Designing a small binder for a Bacillales pathogenicity locus protein

The site on this pathogenicity locus protein from Bacillales poses a mixed chemical problem. Its tryptophans, W126 and W127, and its nonpolar I102, C105 and V106 lie among charged residues such as D70, D103 and K134. A binder has to cover greasy surface without stranding charges away from water.

The target sequence: MKKNKIPKLDLTISERTELRRNKIRISEIQNLTCNEMCTILKVSVFRAKEIKALSEFQSLPSIGPKLAQDLLMLGYYTLEELRDKNGATLFEDLEGLYGERIDPCVEDQFRLMIHYANNSNSEKQWWDFTEERKQFRAKHGYPKDRPE

The starting design, a 66-residue minibinder: MSEEKRAKLMEALEEFASLSLYQGIRPGPADTDEMTVMVQSKGLSKEDAEALVSEFMVDYLRRHGQ

This is the structural model for those sequences.
Amino acid sequence: MKKNKIPKLDLTISERTELRRNKIRISEIQNLTCNEMCTILKVSVFRAKEIKALSEFQSLPSIGPKLAQDLLMLGYYTLEELRDKNGATLFEDLEGLYGERIDPCVEDQFRLMIHYANNSNSEKQWWDFTEERKQFRAKHGYPKDRPE
Amino acid sequence: MSEEKRAKLMEALEEFASLSLYQGIRPGPADTDEMTVMVQSKGLSKEDAEALVSEFMVDYLRRHGQ
């Protein structure tokens, strides 16, 4: 699904000021290269990678700032990196990272993101992956070392 | 609509609300548009989906708040 969605990036006052000076909308920030972002926003390469990743992930339907941050914590910065990943594995890694159980529909969102990484023109939503996830978990369960 | 289909739709709406809470968003009027899209994708007309979502939200808010 293609939408004019405005990502929540937690930009600093300085970063917002530089975007305004250059007439760049927040919704357009993902179109900048990391080098352009460093130059225009006067930020480090690391900060530019963060901003670009948060914008790209949130460009997908129903993907909000929390899940975008979760992907950064797992070490993923682009949709391309997700193309060959497994949604069940990403969910298990996230539960392991937090040390606690997470809403099972978050796995459906990971499955959605992987799908979009491989099918950029798709119109699917996270709820289109729920039955697939439920069937997978009914058959295979969760890891033995799953958090309590 | 059959009772079975209604029950499955209400379960899906409950799952939607739960996921919103995970993301730090309390379910409310702003979420009804996407809930309506979800219910429509499961075979209801827009009007019927809006009615079902409205009924769900009234009951949900009663159960979880004032």

The binder meets the site with its first two helices. Each candidate carries replacements in the binder and is compared with the reference, the best design so far. All structures and binding effects here, however plausible, are computed rather than measured.

L19, on the binder's first helix, rests against the target's C105, V106, Q109 and W126, while E34, on the second, grazes target W127. Does L19V/E34D make the binder less effective? Yes, the prediction is far worse, with no reliable bound structure. Both side chains get shorter, and valine may not reach across the patch that leucine covers.

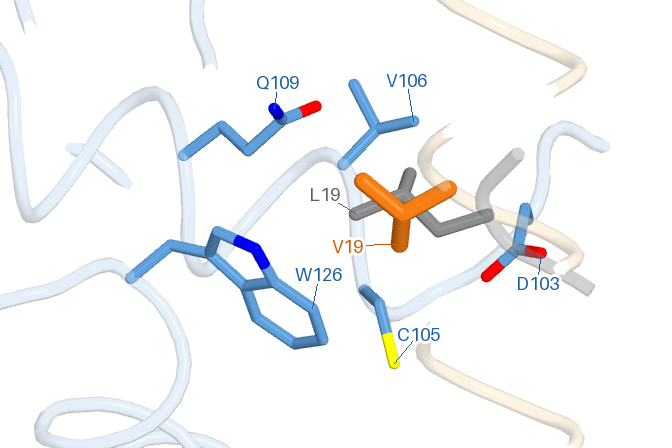
L19V beside target C105, V106, Q109 and W126, with the old side chain gray, the new one orange and target residues blue. In every panel, a dashed line is a polar contact in that particular model; the text goes by what most predictions agree on, which may be fewer bonds.

On the first helix, E11 pairs with target K134, L19 covers the patch around target V106, and Y22 lies against target K66, I102, D103 and V106 while hydrogen bonding to D70. What does E11K/L19R/Y22F do? Predicted binding falls sharply, and no convincing complex forms. Lysine facing lysine and arginine on a greasy patch are both plausible causes.

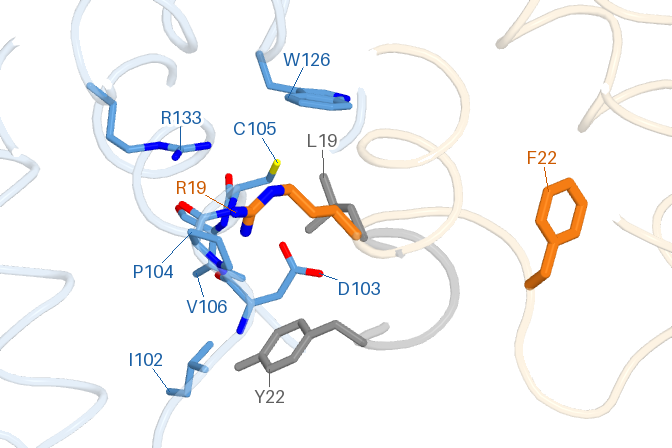
L19R and Y22F laid onto the earlier design's pose, near target D103, V106 and W126.

Also on the first helix, F16 leans on target W126 and W127, and S18 hydrogen bonds to target D103. Is F16D/S18R stronger, weaker or unchanged? Much weaker, by prediction. R18 forms a salt bridge with D103 and D16 hydrogen bonds to W126, but binder E11 loses target K134. An aspartate probably makes a poor substitute for a ring against tryptophans.

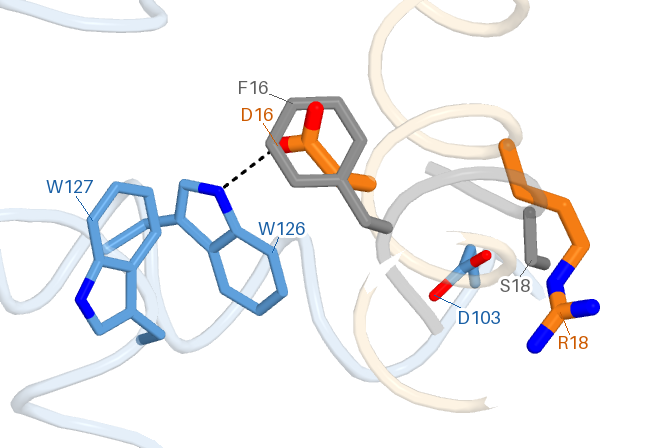
F16D and S18R with target D103, W126 and W127.

Does Y22H/E34Y, which alters the ring beside target I102 and the glutamate at the edge of target W127, weaken binding? Yes, severely in the model, which finds no dependable pose. Smaller, more polar histidine may fill tyrosine's place badly, though the added bulk at 34 could also matter.

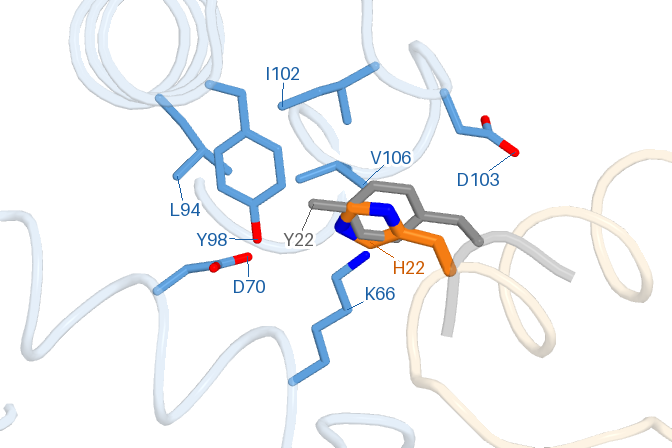
Y22H among target K66, D70, I102 and V106.

Q23, on the first helix, hydrogen bonds to the backbone of target G64, while L19 and Y22 share target V106. What follows from L19F/Y22H/Q23Y? Predicted binding is greatly reduced, with no trustworthy placement. Reshaping these close neighbors together may spoil the helix's fit.

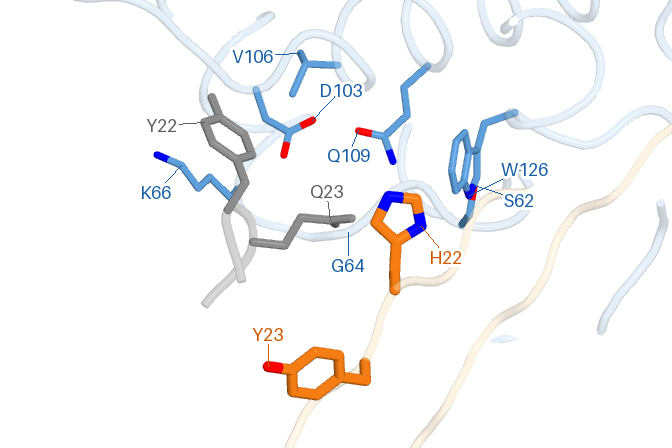
Y22H and Q23Y laid onto the earlier design's pose, near target G64, K66 and Q109.

E15, a turn before L19, pairs with target K134, and both binder residues touch target C105. Where does E15I/L19F fall? Among the far weaker predicted binders, without a settled pose. Isoleucine cannot form the salt bridge, and phenylalanine may be too broad for leucine's spot.

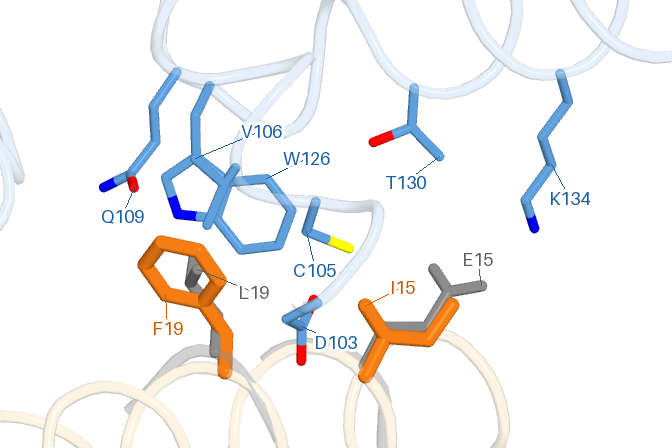
E15I and L19F laid onto the earlier design's pose, near target C105, W126 and K134.

Does F16N/Y22F, changing the rings that face the target's tryptophans and I102, cost the binder anything? Yes, a great deal of predicted binding, and the pose becomes uncertain. Asparagine offers little nonpolar surface, a likely problem, though the missing hydroxyl at 22 cannot be judged separately.

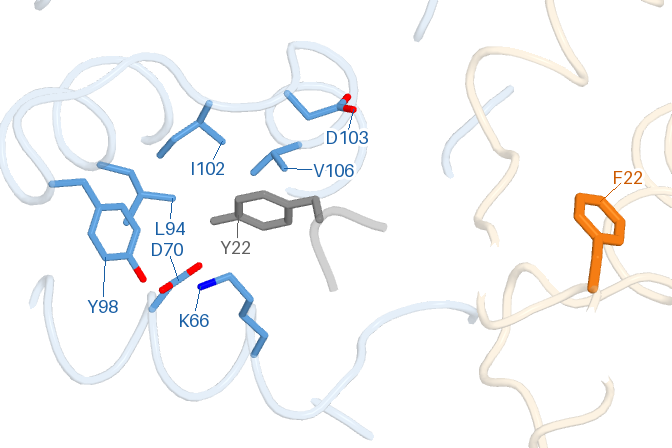
Y22F laid onto the earlier design's pose, near target D70, I102 and V106.

What about F16Y/Y22L, at those same contacts with target W126, W127 and I102? Computed binding again drops steeply, with no credible complex. Leucine may cover too little at 22, or an added hydroxyl may be unwelcome at 16.

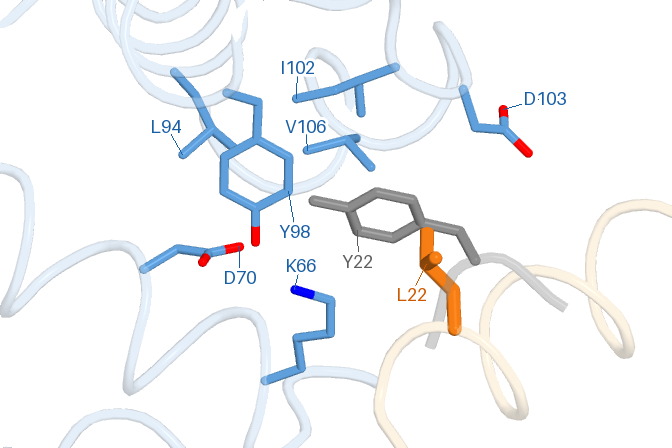
Y22L with target K66, Y98, I102 and V106.

Is L19I/E34L, at the leucine on target V106 and the glutamate skimming target W127, a gain, a loss or neither? A predicted loss, though a milder one. I19 keeps leucine's partners, L34 settles on W127, and binder Q23 gains hydrogen bonds. However, binder V37 and S41 lose W127, and E11 loses target K134. Isoleucine's branching or the new leucine may shift how the binder sits.

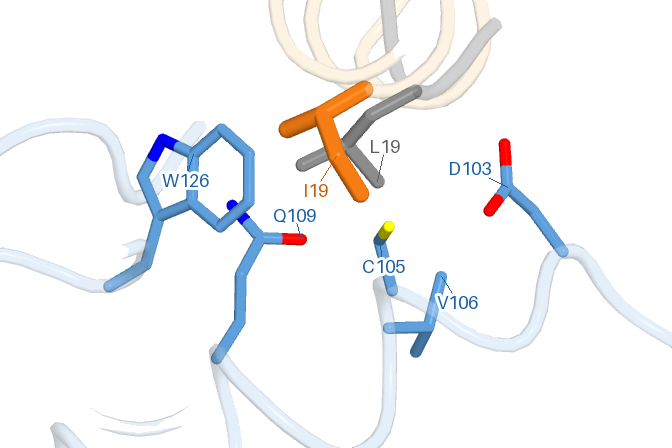
L19I against target C105, V106, Q109 and W126.

V37, on the second helix, touches target W127 more fully than E34 does. Does E34M/V37E impair binding? No, it is predicted to be about equally effective, so the starting design remains the reference. Both new side chains contact W127, and E37 hydrogen bonds to target Q125. This edge may be open enough to accept a charge.

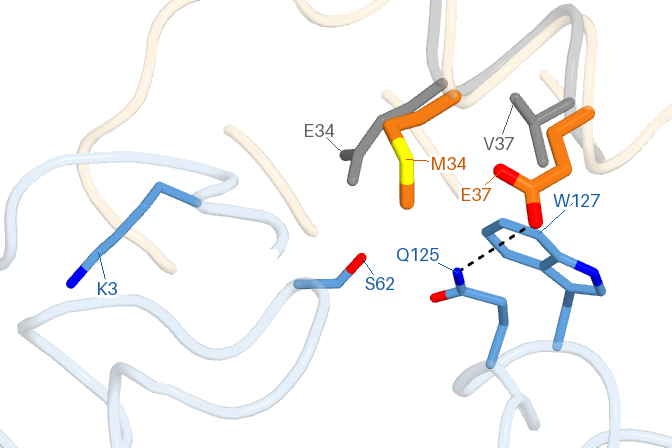
E34M and V37E near target Q125 and W127.

What is the effect of L19M/Y22H, at the pair flanking target V106? A large predicted loss, with no well-defined pose. Methionine is greasy and near leucine in size, so suspicion leans toward histidine, although neither is tested alone.

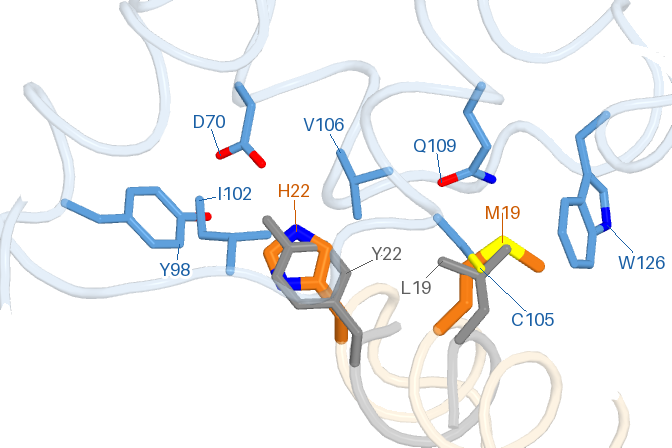
L19M and Y22H with target I102, C105, V106 and W126.

S18 hydrogen bonds to target D103, and R26, in a binder loop, has no lasting target contact. Is S18R/R26K stronger, weaker or the same? About the same in prediction, and it is not kept. R18 lies along D103 and forms a salt bridge, perhaps offset by the cost of shedding water. This tolerance points to F16D as the trouble in F16D/S18R.

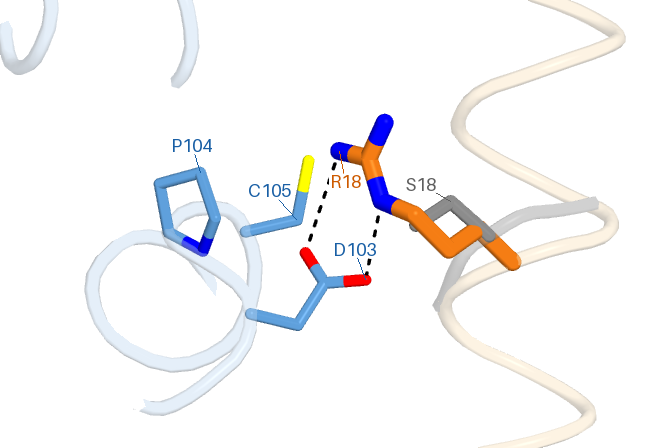
S18R beside target D103, P104 and C105.

Q23 reaches the backbone of target G64, while D59, on the third helix, makes no steady contact. Does Q23H/D59E make the binder less effective? No, it is predicted to be more effective and becomes the reference. H23 both rests on and hydrogen bonds to target Q109, making it the likelier contributor, since E59 still has no regular partner. Binder Y22 loses its hydrogen bond to target D70, so that bond seems dispensable.

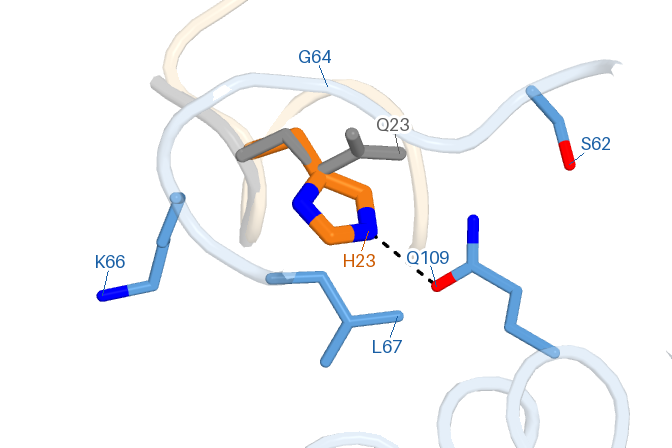
Q23H near target G64, L67 and Q109.

In this reference, E15 pairs with target K134, and L19 and H23 both touch target Q109. What does E15R/L19A/H23R do? It greatly reduces predicted binding and leaves no reliable pose. Arginine at 15 may repel K134, alanine probably leaves a gap, and the histidine ring is gone too.

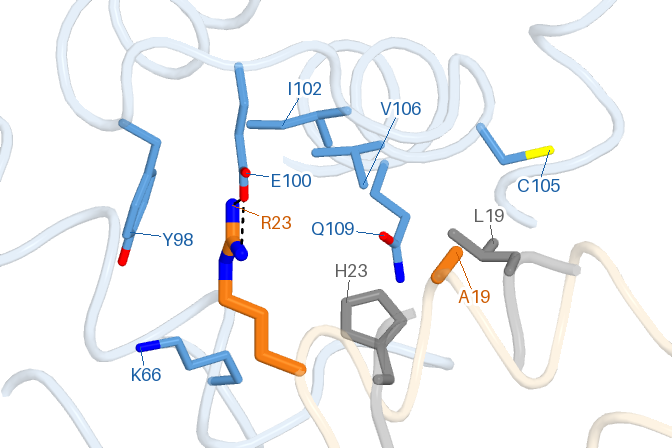
L19A and H23R near target C105, V106 and Q109.

Where does E11Q/L19N belong, given that E11 pairs with target K134 and L19 covers target V106? With the much weaker predicted binders. Q11 has no steady partner. N19 hydrogen bonds to target D103 and Q109 but loses V106, suggesting that polar bonds do not repay lost nonpolar cover, though the missing salt bridge may contribute.

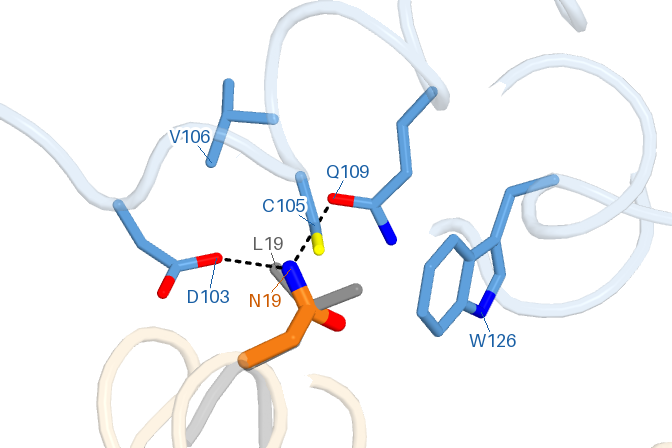
N19 of the L19N replacement among target D103, V106, Q109 and W126.

F16 and the second helix's M38 both press on target W127. Does F16L/M38D weaken binding? Yes, heavily in the prediction, with no convincing bound arrangement. Losing a ring and adding a charge probably undoes the nonpolar seat for that tryptophan.

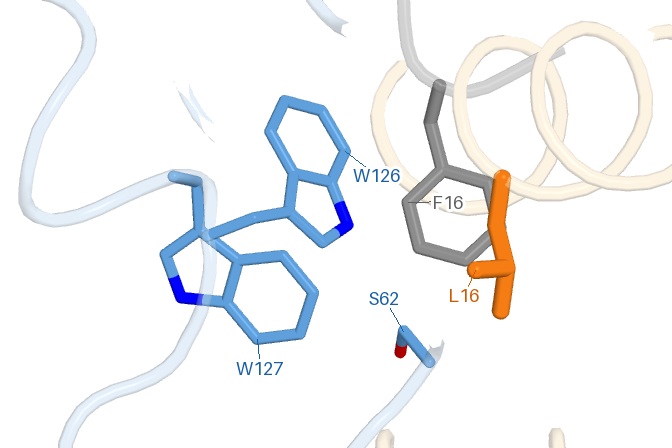
F16L near target W126 and W127.

H23 holds target Q109, and in this reference E34 lies against target W127. What comes of H23Q/E34Q? Reduced predicted binding. Q23 turns to the backbone of target S62 and G64, Q34 only brushes W127, and binder Y22 regains target D70 but slips off D103. Since E59 is still present, this supports histidine as the source of the earlier gain, though E34Q clouds the comparison.

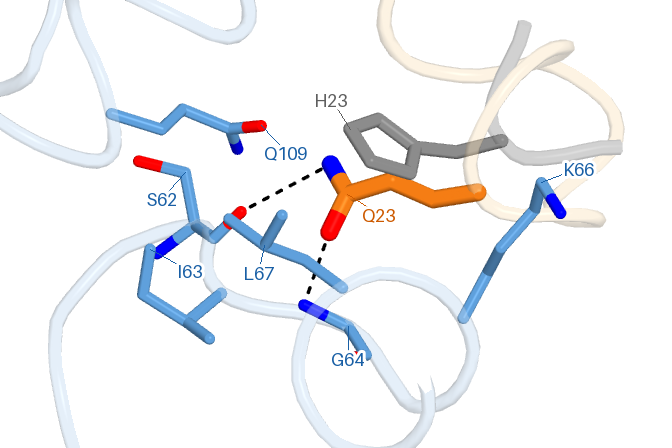
H23Q near target S62, G64 and Q109.

Is E34M/V37A, at two residues resting on target W127, stronger, weaker or unchanged? Essentially unchanged in the model, and the reference stays. Both new side chains still touch W127, which suggests that this rim is forgiving about size.

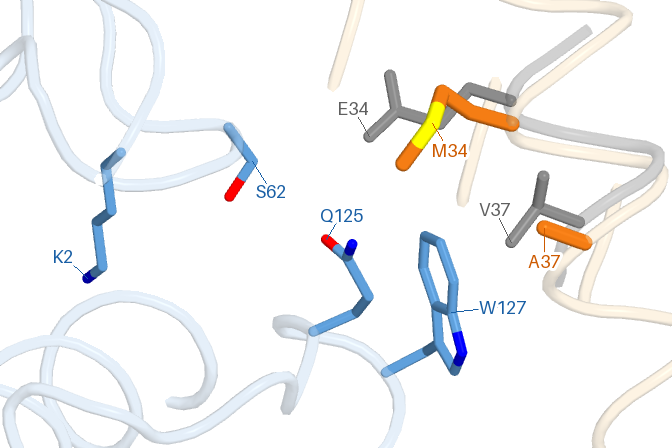
E34M and V37A near target Q125 and W127.

S18 bonds to target D103, Y22 lies on target K66, I102, D103 and V106, and V37 touches target W127. Does S18R/Y22W/V37E reduce binding? No, predicted binding improves, and this becomes the reference. W22 keeps those partners and also reaches target Y98. R18 pairs with D103 and leans on target P104, while E37 hydrogen bonds to target Q125. S18R and V37E appeared in neutral candidates, so the larger ring is the likeliest cause, but the replacements may act together.

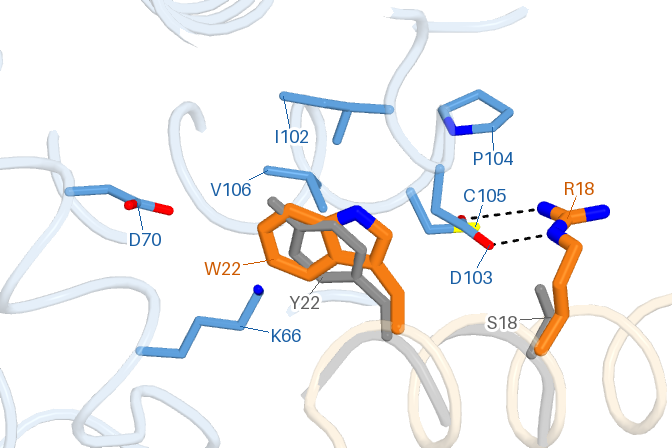
S18R and Y22W with target K66, I102, D103, P104 and V106.

The best design overall carries S18R/Y22W/Q23H/V37E/D59E. It is predicted to bind far better than the start, with a confidently modelled interface.

Its sequence: MSEEKRAKLMEALEEFARLSLWHGIRPGPADTDEMTEMVQSKGLSKEDAEALVSEFMVEYLRRHGQ

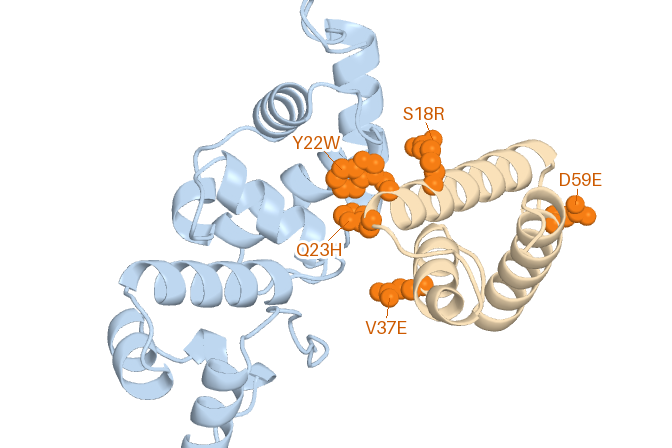
The whole final complex, with the target pale blue, the binder pale orange and side chains that differ from the start as orange spheres.

For this target, the predictions favor a first helix with a closely fitted nonpolar face: phenylalanine at 16 against the target's W126 and W127, leucine at 19 over its C105 and V106, and a large aromatic at 22, with tryptophan extending to its Y98. Every candidate that changes 16 or 19, or shrinks 22, fares worse, though always alongside other replacements.

Around that core, the predictions favor histidine at 23 for target Q109 and retaining the glutamates at 11 and 15 for target K134. Position 18 accepts serine or arginine opposite target D103. On the second helix, the best design keeps M38 and S41 against target W127, while 34 and 37 allow more variety. The changes to avoid appear to be charged or small polar side chains at 16, 19 and 38, positive charges facing target K134, and extra hydrogen bonds bought at the expense of nonpolar fit.